# Editing a nanobody against a bacterial DUF2442 domain-containing protein

Target, a DUF2442 domain-containing protein: MLHLIDAKYVSDYRIWVSFDDGSDGVVNLSNLLKGPIFEPLKEFDQFKAFTVDPELETVVWSNGADLAPEFLKAHLEPNH

Starting nanobody: QVQLVESGGGLVQAGGSLRLSCAASGSTSSINRVGWYRQAPGKERELVAAIILDNGRTYYADSVKGRFTISRDNAKNTVYLQMNSLKPEDTAVYYCAANVVAELKKYWGQGTQVTVSS

Structure prediction before any mutation:
């Protein structure tokens, strides 16, 4: 099972992520914040306020949005 | 720019202990995360342990959990891997790596050999 171990804000809607399989890289979420739970995250102050939940081991926001580790890995930028 | 130097590898009998060091120099305040990786002959490089430097949170691979401990000495810019209860399966070249997110770069040391004999 893939788990996220760290995430950091980079710029715009880009975050750096690191996984327990040893891979890491950048995900650009600018076109992936779709739907009611993600819409508030288009405000940068809200977007930047993500954390890595130690129980879920993935990216979460205070409004309940989260992104699965497998989803994040599938969208890693190919040049990073 | 960051440079990493590993040390502390060697030959040890099964059940023994070793402590690896990863000394960082250069722009060390920009390092976000340090990880220890290992690569055994014929196998892929695998993450063994990691420490997130801003909050001290740690990660361990299942194969080493309870036996290995990652820690940091802030005064020396050095990250350690304490390896206890060593097994022949732990035989590998061990590498430290540092992620610097602001640069979008990952820096690697040259590696240190650990050999566990029965």
């Amino acid at each position: 099972m893939l788990h996220l171990i760290d995430a950091k804000y980079v710029s715009d809607y880009r975050i750096w992520v690191s996984f327990d399989d040893g891979s890491d890289g950048v995900v650009n979420l600018s076109n992936l914040l779709k739907g009611p739970i993600f819409e508030p995250l288009k405000e940068f102050d809200q977007f930047k306020a993500f954390t890595v939940d130690p129980e879920l081991e993935t990216v979460v926001w205070s409004n309940g949005a989260d992104l699965a580790p497998e989803f994040l890995k599938a969208h890693l930028e190919p040049n990073h | 720019q960051v440079q990493l130097v590993e040390s502390g590898g060697g030959l040890v009998q099964a059940g023994g202990s070793l402590r690896l060091s990863c000394a960082a120099s250069g722009s060390t305040s920009s390092i976000n995360r340090v990880g220890w990786y290992r690569q055994a002959p014929g196998k892929e490089r695998e993450l063994v342990a990691a420490i997130i430097l801003d909050n001290g949170r740690t990660y361990y691979a299942d194969s080493v959990k309870g036996r290995f401990t990652i820690s940091r000495d802030n005064a020396k810019n050095t990250v350690y891997l304490q390896m206890n209860s060593l097994k022949p399966e732990d035989t590998a070249v061990y590498y430290c790596a540092a992620n610097v997110v602001a640069e979008l770069k990952k820096y690697w040391g040259q590696g240190t050999q650990v050999t566990v004999s029965s």

The site lies mostly on target strands, where I5, V10 and W16 offer nonpolar surface among the polar D6, K8, S18 and D24; a neighbouring loop supplies D20. Numbering is sequential along each chain, with no antibody scheme. All structures, and all gains, losses and neutral effects, are computed rather than measured. Each trial edits the incumbent, the best design so far, and is compared with it.

## Trial 1: N32->Q

Binder N32, in CDR1, only grazes target K8. Lengthening it to glutamine is predicted to impair binding. The variant has no reliable pose, and so faint a contact does not explain the loss.

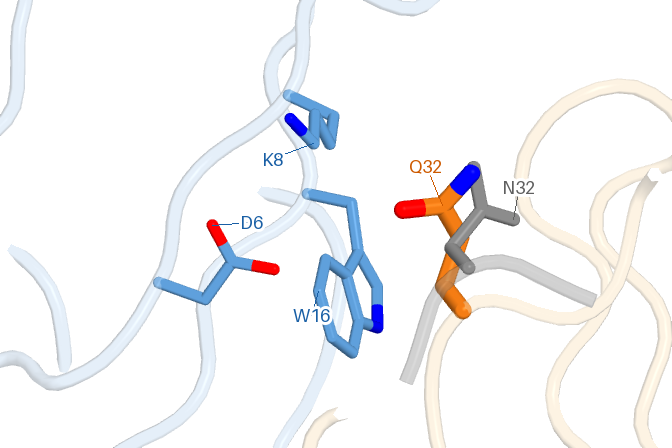
N32->Q near target D6, K8 and W16, with the old side chain gray, the new one orange and target residues blue. Here and below, any dashes link polar atoms that lie close in one sampled model; a bond that most other predictions lack is treated as absent in the text.

## Trial 2: I52->L + L104->I

Binder I52 (CDR2) rests on target D6, and binder L104 (CDR3) on target V10. Predicted affinity decreases. No convincing complex emerges; both swaps preserve size and hydrophobicity, so branching may matter at either position.

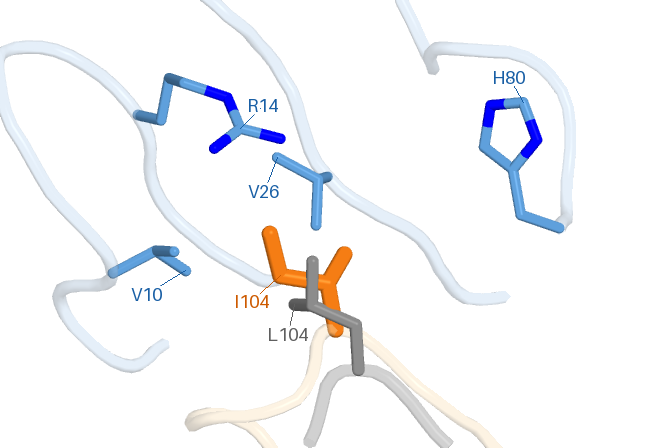
L104->I beside target V10, R14, V26 and H80.

## Trial 3: N99->H

In CDR3, binder N99 lies against target W16 and hydrogen-bonds to target D24. Histidine is predicted to be damaging. The binding mode becomes uncertain, perhaps because the ring cannot reproduce the small amide's geometry.

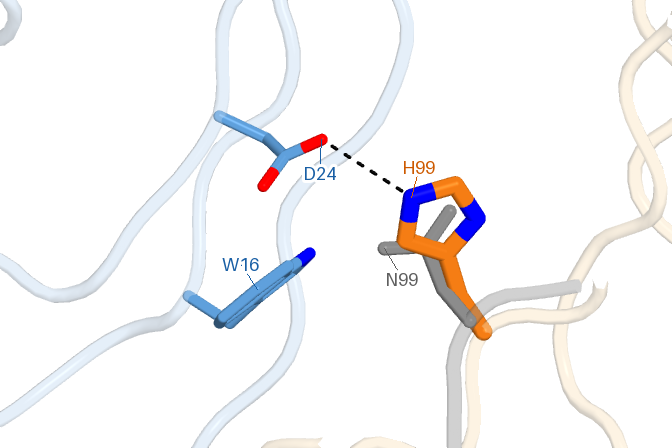
N99->H with target W16 and D24.

## Trial 4: D54->G + Y59->S

In CDR2, binder D54 forms a salt bridge with target K8, while Y59 covers target I5 and D20 and hydrogen-bonds to the latter's backbone. The predicted effect is negative. The pose is unresolved, and losing either the charge or the ring could be responsible.

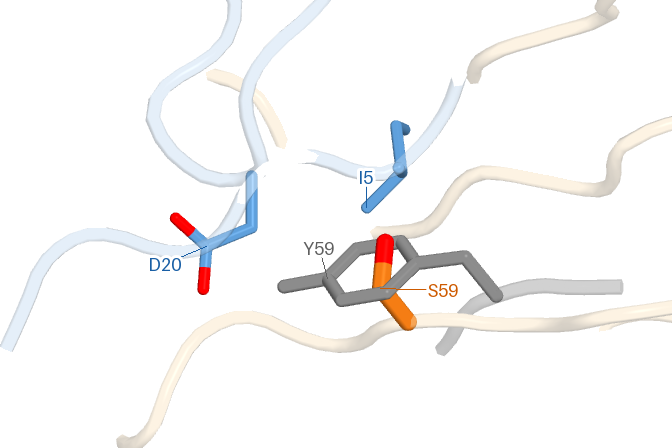
Y59->S near target I5 and D20.

## Trial 5: L104->F

Binder L104 makes a nonpolar contact with target V10. Phenylalanine is expected to reduce affinity. The variant cannot be placed reliably; a rigid ring may fit this patch less well than leucine.

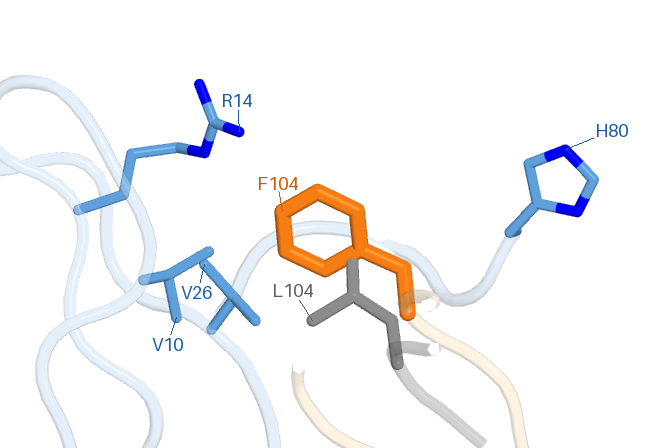
L104->F among target V10, R14, V26 and H80.

## Trial 6: I52->P

Binder I52 sets a hydrocarbon side chain against the target's acidic D6. Predicted affinity increases greatly, and this variant becomes the incumbent.

P52 makes no persistent contact itself. Instead, binder R33 gains packing on target W16 and a salt bridge with target D24, and binder N32 settles against target K8. Binder Y59 loses its backbone hydrogen bond, and binder V101 leaves target K8. Proline restricts the backbone, so it may shape CDR2 in a way that seats the neighbouring loops better.

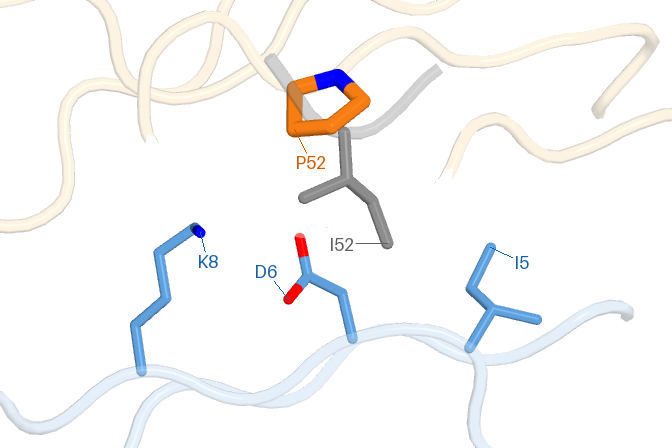
I52->P near target I5, D6 and K8.

## Trial 7: D54->E + Y59->R

Binder D54 touches and pairs with target K8, and binder Y59 lies over target I5 and D20. The pair is predicted to impair binding severely. Without a dependable pose, the longer acid and the new positive charge both remain suspects.

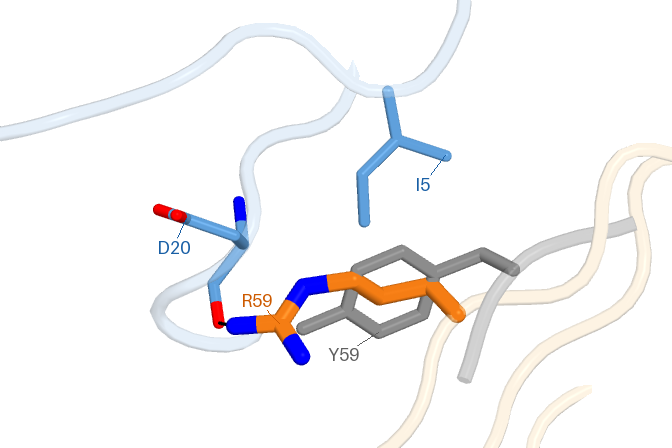
Y59->R with target I5 and D20.

## Trial 8: Y59->D + K106->F

Binder Y59 contacts target I5 and D20, while K106 in CDR3 forms a salt bridge with target D24. The predicted effect is strongly negative. No clear pose remains. Aspartate could be repelled by target D20, and phenylalanine cannot supply the charge pair.

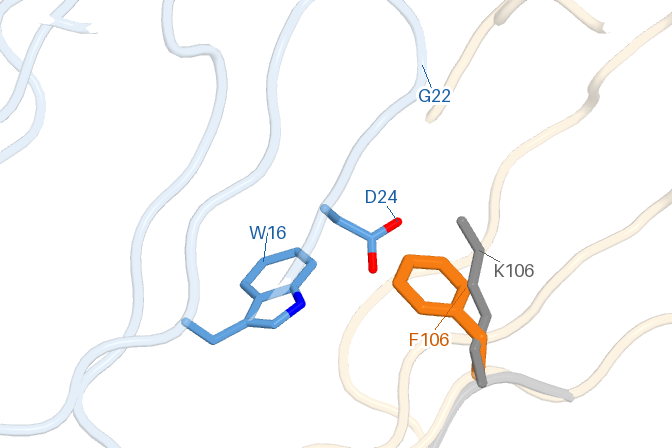
K106->F near target W16, G22 and D24, with the variant laid onto the earlier design's pose.

## Trial 9: Y59->R

Binder Y59, resting on target I5 and D20, now changes alone. Predicted affinity decreases sharply. The placement is again uncertain, so arginine suffices for a loss like that of trial 7. This incumbent may depend on the ring's packing or accommodate another positive charge poorly.

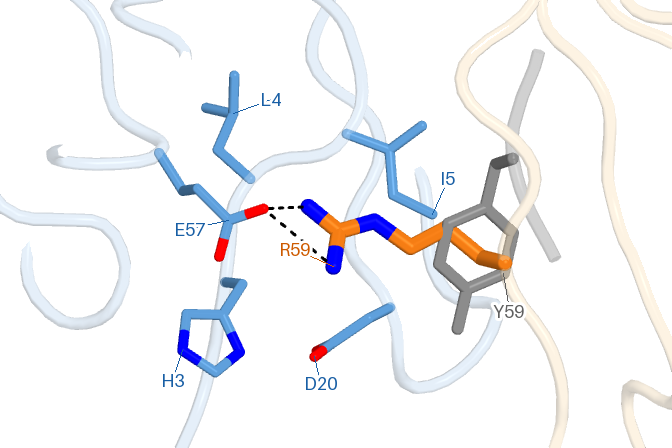
Y59->R amid target H3, L4, I5, D20 and E57.

## Trial 10: R33->E + Y59->S + V101->A

Binder R33 (CDR1) touches target W16, hydrogen-bonds to S18 and pairs with D24. Binder Y59 covers target I5 and D20, and binder V101 (CDR3) meets target W16. The combination is predicted to be highly damaging. It yields no trustworthy pose. Charge reversal near target D24 and reduced packing from the smaller side chains could each contribute.

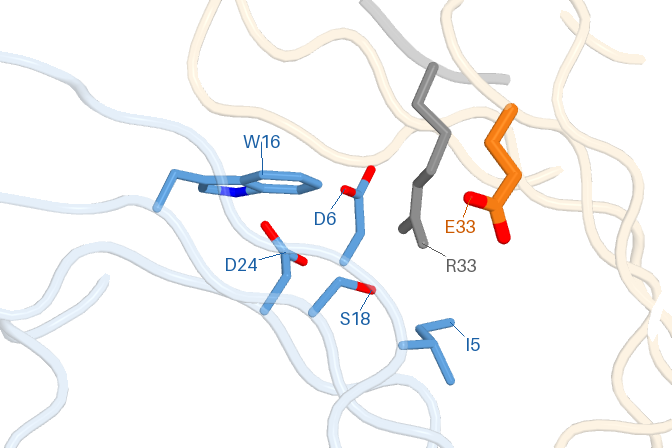
R33->E with target I5, D6, W16, S18 and D24.

## Trial 11: D54->L + N55->S

Both CDR2 residues engage target K8: D54 through packing and a salt bridge, N55 through a backbone hydrogen bond. The edits are expected to reduce affinity greatly. The complex is poorly defined. Leucine's inability to pair with lysine is a plausible cause, though neither edit is isolated.

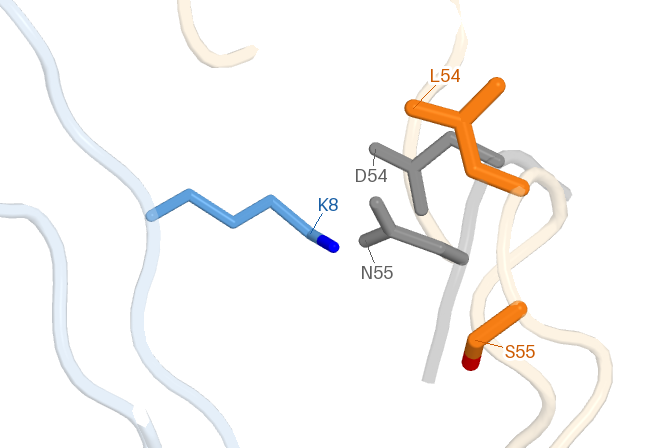
D54->L + N55->S near target K8, with the variant laid onto the earlier design's pose.

## Trial 12: N32->K + N55->Y + N99->L

Binder N32 and N55 contact target K8, and binder N99 touches target W16 while hydrogen-bonding to D24. Predicted affinity decreases steeply.

The pose shifts. Binder K32 pairs with target D6, Y55 finds no lasting partner, and L99 keeps only the packing on target W16. Binder R33 leaves target W16, S18 and D24 for I5 and D20. The new salt bridge apparently cannot compensate for the disrupted polar network.

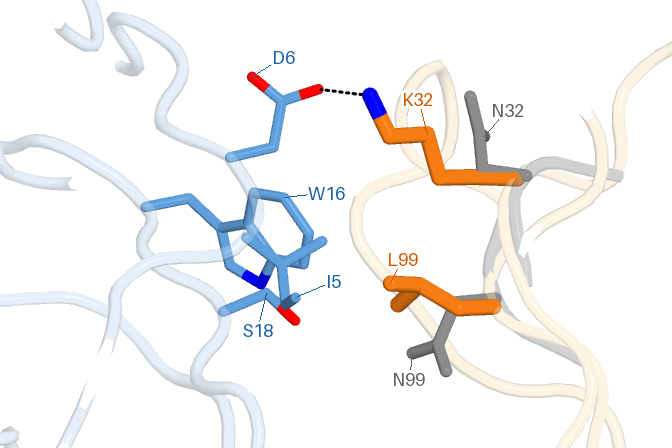
N99->L + N32->K near target I5, D6, W16 and S18, with the old binder laid onto the new pose.

## Trial 13: R33->Q + N55->S + R57->M

Binder R33 engages target W16, S18 and D24. In CDR2, N55 has its backbone hydrogen bond to target K8, and R57 leans on target P54. Together the edits are predicted to be advantageous, and all three pass into the incumbent.

Binder Q33 retains the contacts with target W16 and S18 without the salt bridge; S55 and M57 make no stable contact. Binder P52 now meets target I5 and D6, and framework L47 meets target D20, while binder N32 and D54 lose packing on target K8. Shedding two arginines may let the surfaces settle better, but no single edit can be credited.

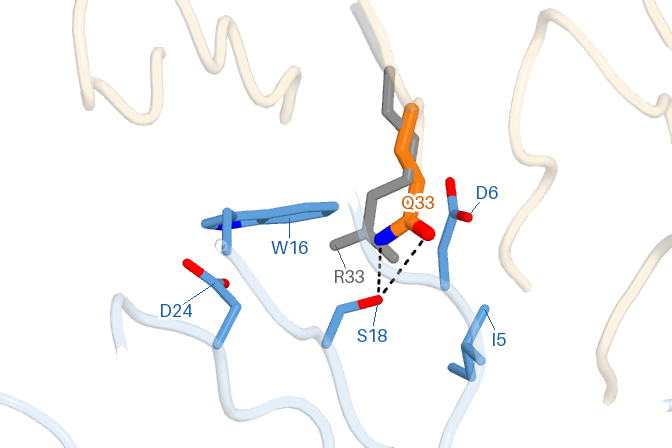
R33->Q with target I5, D6, W16, S18 and D24.

## Trial 14: N32->W + A50->I + N99->V

Binder N32 brushes target D6 and K8, binder A50 (CDR2) brushes target I5, and binder N99 bridges target W16 and D24. The set is predicted to impair binding substantially.

Binder W32 lies against target K8 and W16, I50 skims target I5 and S18, and V99 touches target W16 without bonding to D24. Binder P52 loses target I5, and binder V101 loses target K8. The added bulk or the missing hydrogen bond may unsettle the fit.

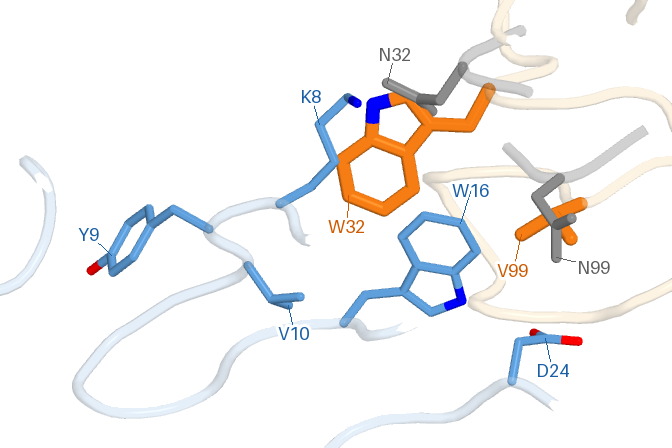
N32->W + N99->V near target K8, Y9, V10, W16 and D24.

## Trial 15: N99->L

Binder N99 still contacts target W16 and hydrogen-bonds to D24. Leucine alone has a strongly negative predicted effect.

L99 keeps the packing but cannot form the bond. Binder P52 also loses target I5, and binder L104 loses target V26. Since leucine is close to asparagine in size, the amide probably matters, which may also partly explain trials 12 and 14.

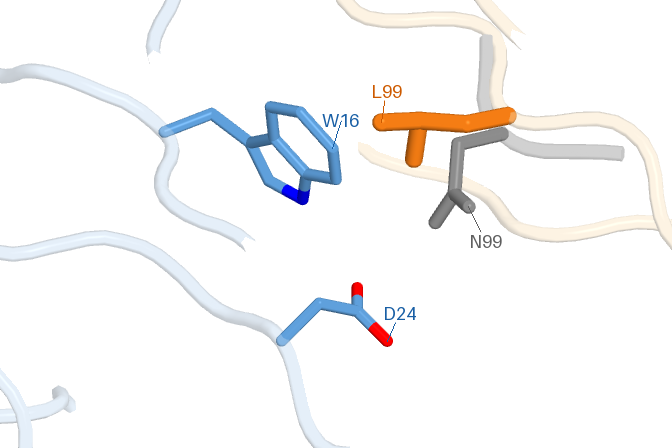
N99->L beside target W16 and D24.

## Trial 16: Y59->F

In this incumbent, binder Y59 covers target I5 and D20 and again hydrogen-bonds to the D20 backbone. Phenylalanine is predicted to be tolerated, with essentially no change, and the incumbent keeps tyrosine. F59 preserves the packing without the bond, suggesting that the hydroxyl adds little.

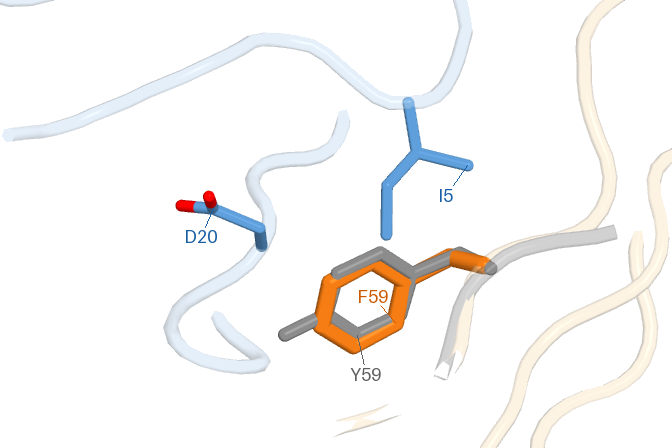
Y59->F with target I5 and D20.

## Trial 17: D54->E + Y59->R

Binder D54 pairs with target K8 but sits close to the like-charged target D6. Binder Y59 contacts target I5 and D20. The pair is expected to enhance affinity, and this variant becomes the incumbent.

Binder E54 keeps the salt bridge without the close approach to target D6. Binder R59 touches target I5, hydrogen-bonds to the target L4 backbone and pairs with target E57. These same edits were predicted to be highly damaging in trial 7, so the changes from trial 13 evidently matter. Removing binder R33 and R57 may have eased crowding or repulsion around a new arginine.

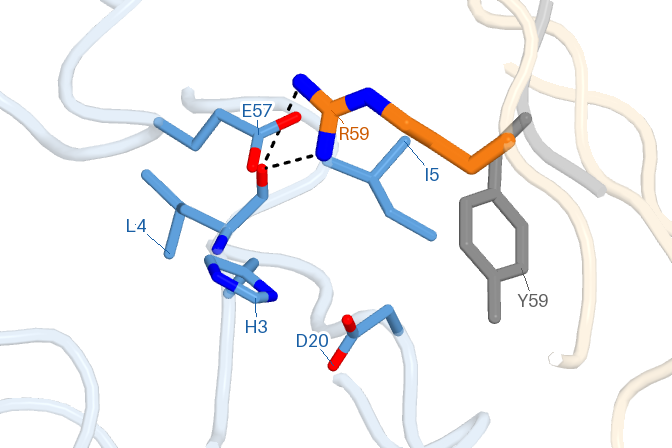
Y59->R among target H3, L4, I5, D20 and E57.

## The final design and what the target favors

The best design overall carries R33->Q + I52->P + D54->E + N55->S + R57->M + Y59->R. Its interface is confidently modelled, and its predicted affinity is far above that of the start.

Final nanobody: QVQLVESGGGLVQAGGSLRLSCAASGSTSSINQVGWYRQAPGKERELVAAIPLESGMTRYADSVKGRFTISRDNAKNTVYLQMNSLKPEDTAVYYCAANVVAELKKYWGQGTQVTVSS

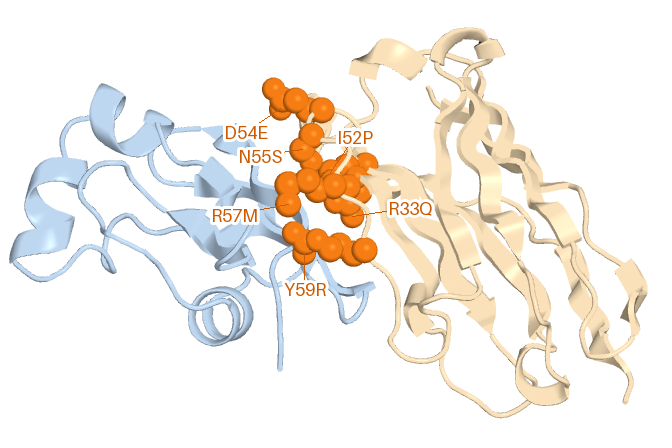
The whole final complex, with the target pale blue, the binder pale orange and side chains that differ from the start as orange spheres.

The predictions favor polar partners around the target's W16. Binder N99 and Q33 both rest on it, hydrogen-bonding to target D24 and S18 respectively. Opposite charges flank them: binder K106 for target D24, and an acid at binder 54 for target K8.

Modest nonpolar side chains supply packing, with binder V101 on target K8 and W16, L104 on target V10 and V26, and M57 on target P54. Framework Y37 and L47, never varied, hold the target around G22. Proline at binder 52, beside target I5 and D6, gives the clearest predicted gain from a single edit. Binder 59 favors a large side chain over target I5: an aromatic ring, or an arginine reaching target E57, which is favored only alongside Q33, E54, S55 and M57.

The predictions argue against replacing binder N99, putting glutamine at binder 32 or placing phenylalanine at binder 104. On weaker evidence from combined edits, they also disfavor shrinking binder 59, making binder 33 acidic, or removing the charge at binder 54 or 106.